A nanobody against an HPr-rel-A system PqqD family protein

The starting design is a 121-residue nanobody that sits across the strands and neighbouring helices of its target, an HPr-rel-A system PqqD family protein from the Bacteroidota/Chlorobiota group.

Target: MPTLKIKTDIAISDTGFVFIPSTGDSFSVNPMGAELINLIKQGKQVDDIKKKILSSYTIDPATFEKDYYDFVRQLKQYNLLTEK

Starting nanobody: QWQLVESGGGLVQAGGSLRLSCTASGFIFSIYTFGWYRQTAGNEREWVAFIFDDGTAFYADSVEGRFTISRDNAKNTVYLQMNSLKPEDTAVYYCAAQAASSRLLSRRLYWGQGTPVTVSS

Folding the sequences together gives this model.
């Protein structure tokens, strides 16, 4: 499985606001989104990310799969991610 | 219903100063992040300054050292202090607001109508 990496410097507030100084792009994430970014920064594999999220949040696994795919796609659109 | 209203624009000579204001209504202001953007005719909007809900500020290289973004939560207002103005700062200045997300990721921005700034040489 590919390992995702954050490829640019970003600023993240404690409340989930994200700013990308290199482009001026901004977005916000909820608490689960912030944890996903942290797990990706730690180099966690997708299966480990799913395990951690499903143990910490009440979410249907199929719903999480769709949301995770969309989340990764959006991060790629900001040029924030690479795959290894 | 939310609203953002910019004010303080106008005509100023190079080297002068202006203070822009962006007053928000219909928000819980203290939990929003705000930015100032500017646009010249025929070009895309460019970011100028950005301020998190905790007051942490960021500036584009072209304005750093000359512009200061600040917020006054009691007045529901974001400010842009523009000093040492140059003709290339001439643009329409827009305030934008970003709420915390209920989804994993949201890029939704709320925009004001803009306030024009002209810097004469």
């Amino acid at each position: 499985m590919p390992t995702l990496k954050i490829k640019t410097d970003i600023a993240i507030s404690d409340t989930g606001f994200v700013f990308i100084p290199s482009t001026g792009d901004s977005f916000s994430v909820n608490p689960m989104g912030a944890e996903l970014i942290n797990l990706i920064k730690q180099g966690k594999q997708v299966d480990d990310i799913k395990k951690k999220i499903l143990s910490s949040y009440t979410i249907d696994p199929a719903t999480f799969e769709k949301d995770y795919y969309d989340f990764v796609r959006q991060l790629k659109q900001y040029n924030l991610l690479t795959e290894k | 219903q939310w609203q953002l209203v910019e004010s303080g624009g106008g005509l100023v000579q190079a080297g002068g100063s202006l203070r822009l204001s962006c007053t928000a209504s219909g928000f819980i202001f203290s939990i929003y992040t705000f930015g100032w953007y500017r646009q010249t005719a025929g070009n895309e909007r460019e970011w100028v300054a950005f301020i998190f809900d905790d007051g942490t500020a960021f500036y584009a290289d072209s304005v750093e050292g000359r512009f200061t973004i600040s917020r006054d939560n009691a007045k529901n207002t974001v400010y842009l202090q523009m000093n040492s103005l140059k003709p290339e700062d001439t643009a329409v200045y827009y305030c934008a607001a970003q709420a915390a997300s209920s989804r994993l990721l949201s890029r939704r921005l709320y925009w004001g109508q803009g306030t024009p700034v002209t810097v004469s040489s």

Numbering is sequential along each chain, with no antibody scheme. The nanobody's T33 (CDR1), W47 (framework), and F50, F52 and F58 (CDR2) cover the strand face around target F17 and F19. CDR3 hydrogen-bonds along target S26 to N30 and sets its L104 and L105 against the helices. Nothing here is measured; every structure and effect is predicted. Each design is built from, and compared with, the incumbent, the best so far.

1. F to V at position 58, together with L to K at position 104, appears severely detrimental to predicted binding. In the incumbent, F58 rests on target A11 and F19, and L104 sits among target M32, L36, D67 and F71. The mutant cannot be placed reliably. Burying a charge is a plausible cause, but the smaller valine may also contribute.

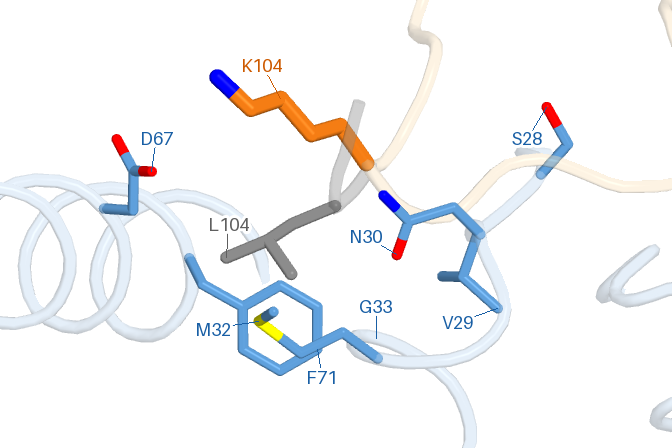
L to K at position 104, laid onto the earlier pose near target M32, D67 and F71, with the old side chain gray, the new orange and the target blue. The close-ups each come from a single predicted structure, whose polar contacts are dashed; the text goes by what most predictions agree on, which may be fewer bonds.

2. With S to L at position 106, predicted binding weakens sharply. This CDR3 serine pairs backbone to backbone with target S28, and the mutant has no dependable pose. Leucine offers the same backbone groups, so I suspect its bulk disturbs the loop.

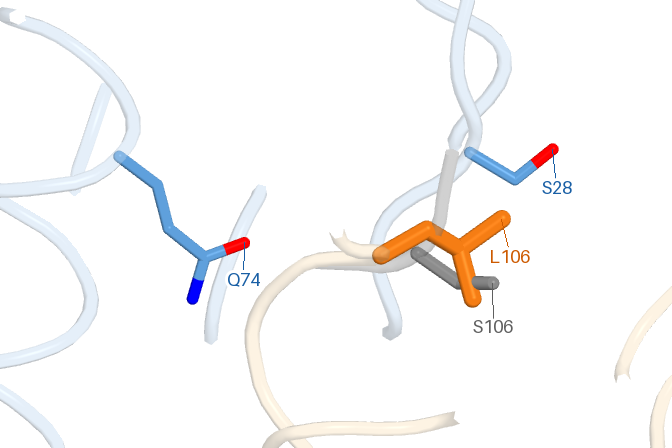
S to L at position 106, with target S28 and Q74.

3. The mutant with F to M at position 50 and L to I at position 105 has diminished predicted binding. Methionine keeps target F19 but loses S26, while isoleucine retains leucine's partners, target F27, V29, F71 and Q74. Contacts also slip elsewhere, including binder Q98's bond to the target S26 backbone. Either mutation could be responsible.

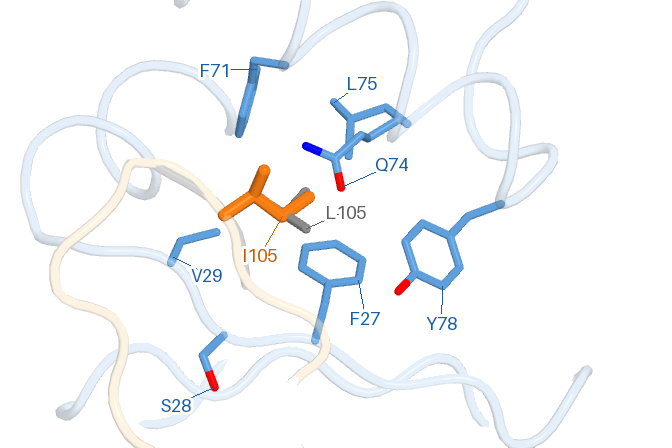
L to I at position 105, with target F27, V29, F71 and Q74.

4. R to Y at position 107 yields a binder expected to grip less firmly than the incumbent. This CDR3 position keeps target Y78 and adds target S26 and F27, but binder Q98 loses its packing on S26 and its bond to that backbone. The ring may gain its contacts at Q98's expense.

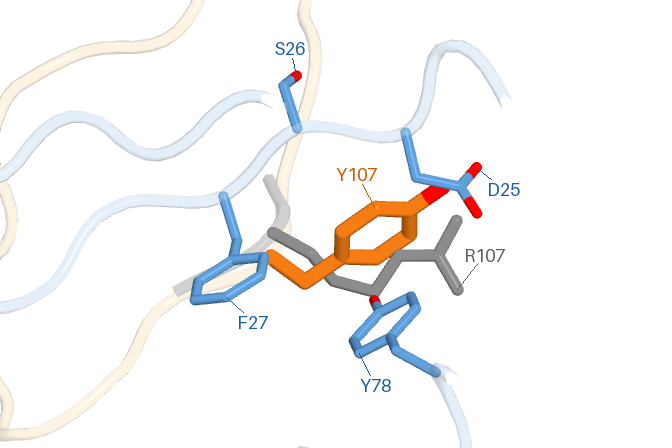
R to Y at position 107, with target S26, F27 and Y78.

5. Introduced into this binder, L to F at position 105 is neutral for predicted binding and is not kept. The ring trades target V29 for Y78, and binder R107 gains a salt bridge to target D25. However, CDR3 loses hydrogen bonds to target S26, S28 and N30, so gains and losses may cancel.

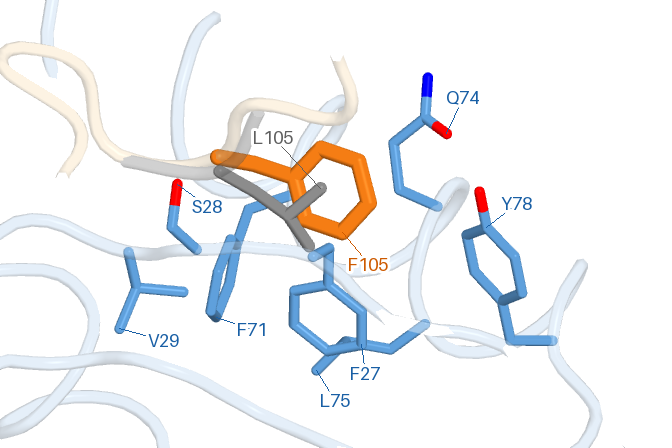
L to F at position 105, with target F27, V29, F71 and Y78.

6. F to L at position 52, with R to Q at position 103, appears detrimental to modelled binding. Binder F52 spans target A11 to S13 and F17 to F19, while binder R103 holds target N30 through its backbone. The mutant's placement is too uncertain to show which contacts suffer.

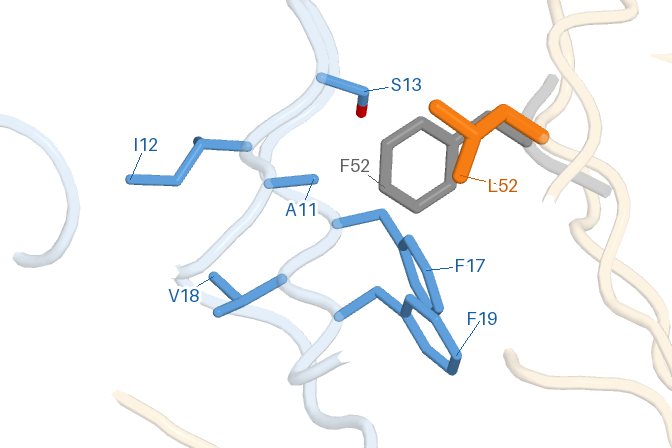
F to L at position 52, with target A11, S13, F17 and F19.

7. With S to T at position 106, predicted binding holds steady, and serine stays. The backbone bond to target S28 survives; binder R107 gains a salt bridge to target D25, while binder Q98 loses some contact with target S26. Threonine is presumably small enough to fit where leucine is not.

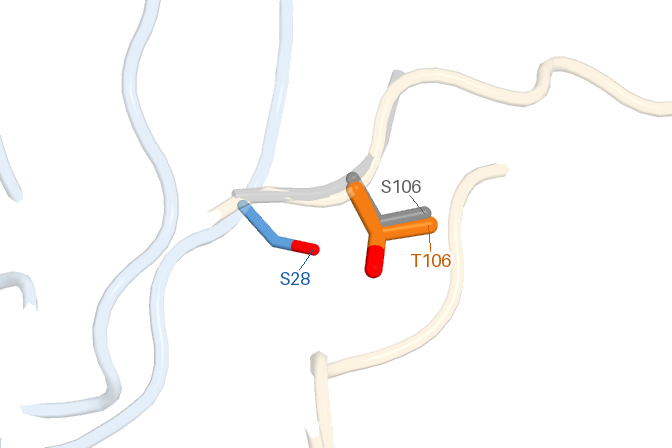
S to T at position 106, with target S28.

8. Mutating L to E at position 104 leaves predicted binding greatly diminished. No trustworthy pose emerges, but in leucine's place a carboxylate would lie among the target's hydrophobic M32, L36 and F71 and near its acidic D67. Desolvation and repulsion are both likely costs.

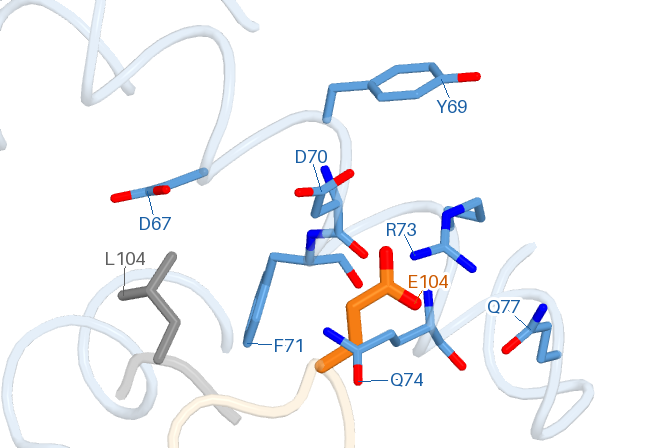
L to E at position 104, laid onto the earlier pose, with target D67, D70 and F71.

9. Q to R at position 98 plus A to P at position 100 yields a binder predicted to grip more firmly, and it becomes the incumbent. Arginine keeps the hydrogen bonds to target S26, drops the one to the target F27 backbone and adds packing on target S28, although binder S101 loses its bond there. Proline settles on target F17, which alanine only grazes, and may stiffen CDR3. This design alone cannot divide the credit.

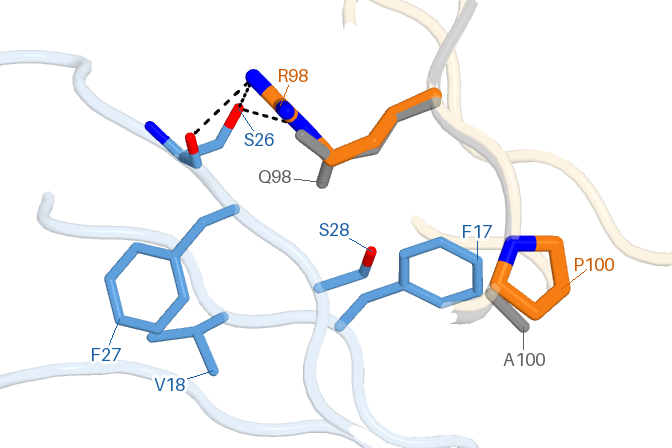
Q to R at position 98 and A to P at position 100, with target F17, S26, F27 and S28.

10. Introduced into the new incumbent, S to K at position 106 is a major setback for predicted binding. Serine's backbone pairs with target S28, whereas the lysine mutant finds no convincing pose. Lysine and leucine differ in charge yet fare alike, which points to size.

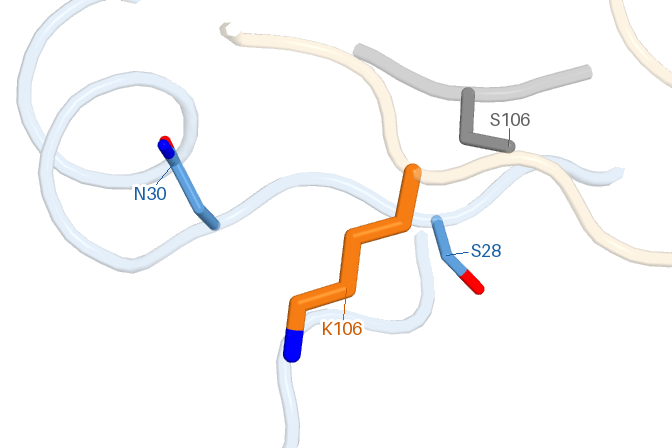
S to K at position 106, with target S28 and N30.

11. S to Y at position 102 appears inconsequential for predicted binding and is not carried forward. Either residue bonds to target N30 through the CDR3 backbone, and the ring adds no contact, probably because it faces away.

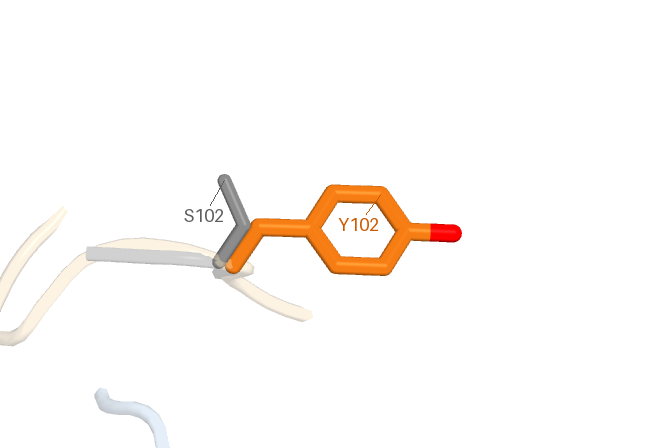
S to Y at position 102, with no target residue near enough to draw.

12. With R to L at position 98, computed binding weakens drastically. Arginine lies against target F17 and S26 to S28, hydrogen-bonding to S26; the mutant has no reliable placement. Glutamine and arginine side chains can both donate hydrogen bonds, and leucine's inability to do so is the likely problem.

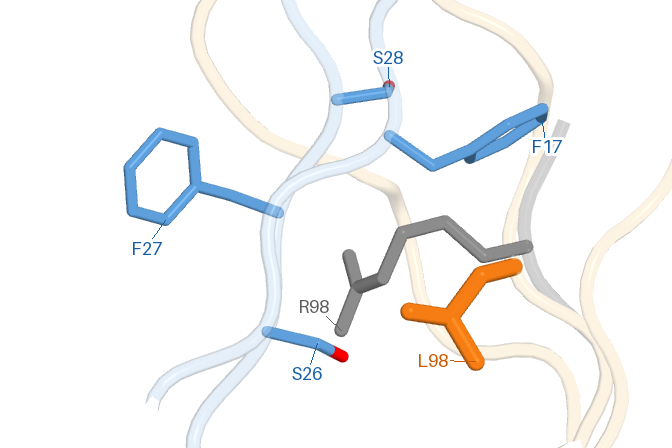
R to L at position 98, laid onto the earlier pose, with target F17, S26, F27 and S28.

13. The mutant with Y to L at position 32 shows enhanced predicted binding and takes over as incumbent. This CDR1 tyrosine only brushes target F17, and leucine makes no persistent target contact, so the contacts do not explain the gain.

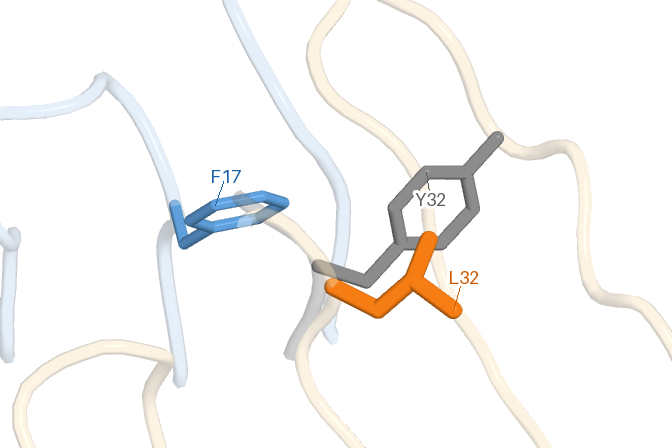
Y to L at position 32, with target F17.

14. R to Q at position 98 yields a binder expected to grip about as firmly as the incumbent, so arginine stays. Glutamine gives up target S28 but keeps the hydrogen bonds to target S26. This hints that proline supplies the gain in design 9, although the background now also includes L32.

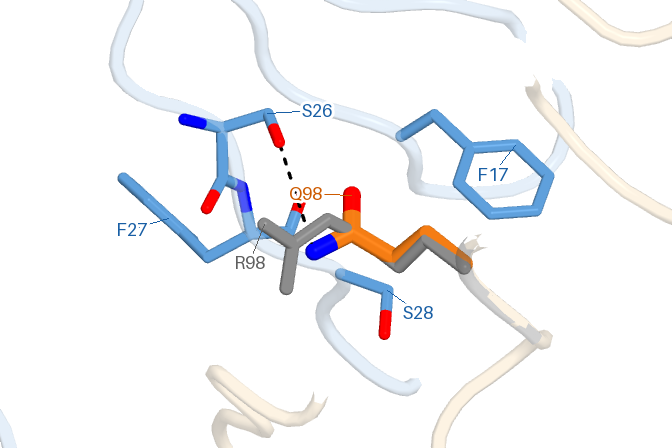
R to Q at position 98, with target F17, S26, F27 and S28.

15. Introduced on its own, L to K at position 104 is a severe setback for predicted binding. Leucine's seat against target M32, L36 and F71 gives way to an unresolved pose. With both charges now disfavored, the site seems to need a hydrophobic residue. This mutation could suffice to explain design 1, leaving the effect of valine at binder position 58 unknown.

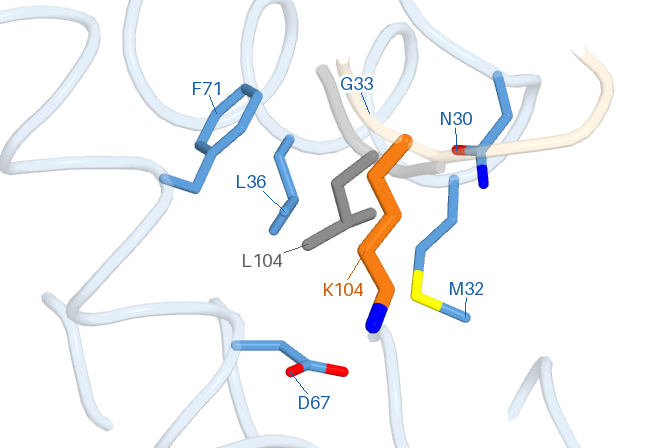
L to K at position 104, laid onto the earlier pose, with target M32, L36, D67 and F71.

16. F to L at position 52, by itself, appears to make little difference to predicted binding, and phenylalanine stays. The ring's broad coverage of the strands shrinks to glancing contact with target S13 and F17, so that packing seems dispensable here. The loss in design 6 may therefore reflect the mutation at 103, the combination or the earlier background.

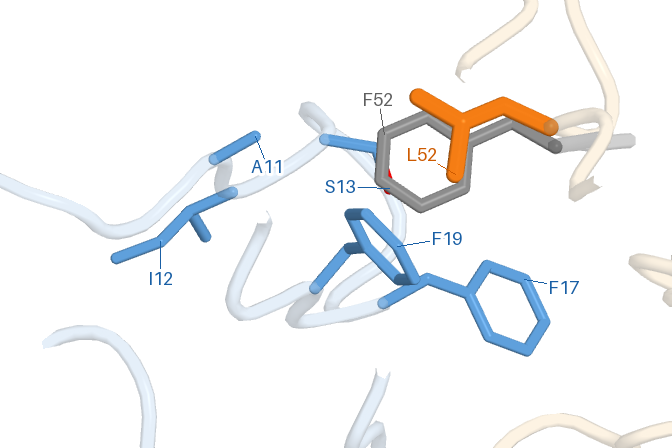
F to L at position 52, with target A11, I12, S13, F17 and F19.

17. With T to A at position 33, predicted binding improves, and the mutation is kept. Both residues pack from CDR1 against target F17. The smaller side chain may let that ring sit more comfortably, but the unchanged contact does not establish a reason.

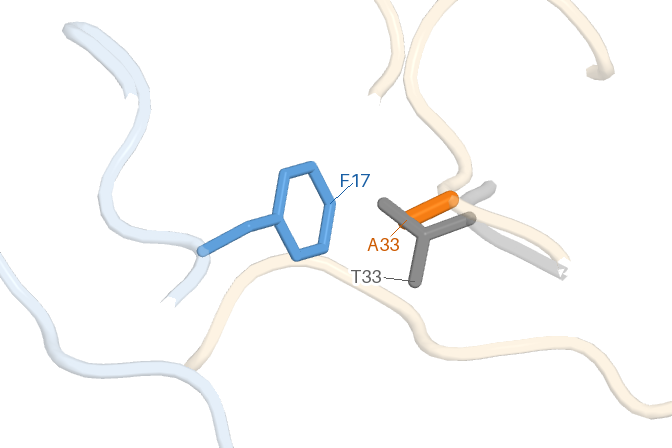
T to A at position 33, with target F17.

The best design overall carries L32, A33, R98 and P100, and its predicted binding is far better than the starting design's.

Final nanobody: QWQLVESGGGLVQAGGSLRLSCTASGFIFSILAFGWYRQTAGNEREWVAFIFDDGTAFYADSVEGRFTISRDNAKNTVYLQMNSLKPEDTAVYYCAARAPSSRLLSRRLYWGQGTPVTVSS

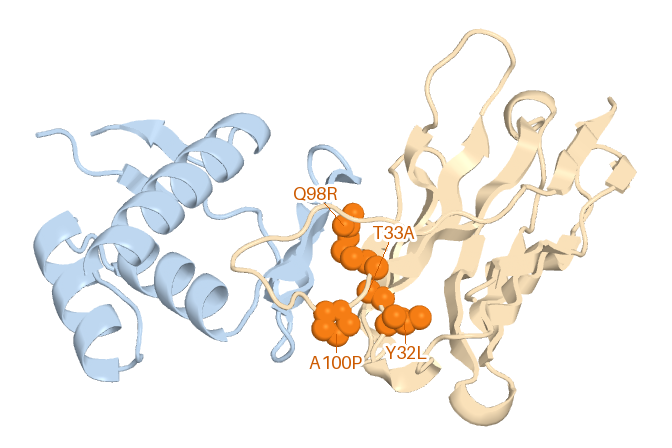
The whole final complex, with the target pale blue, the binder pale orange and side chains that differ from the start as orange spheres.

For this target, the predictions favor a CDR3 whose backbone pairs with target S28 and N30, supported by three kinds of side chain: hydrophobic leucine at 104 against the helices, a hydrogen-bond donor such as arginine or glutamine at 98 facing target S26, and a small serine or threonine at 106. Around target F17 they favor alanine at binder position 33, leucine at 32 and probably proline at 100. The binder has some latitude at 52 and 105, where leucine and phenylalanine both serve, and at 102, which accepts serine or tyrosine.

The predictions argue most strongly against a charge at binder position 104, a large side chain at 106 and leucine at 98. They also disfavor tyrosine at 107 despite its extra contacts, methionine at 50 paired with isoleucine at 105, and leucine at 52 paired with glutamine at 103.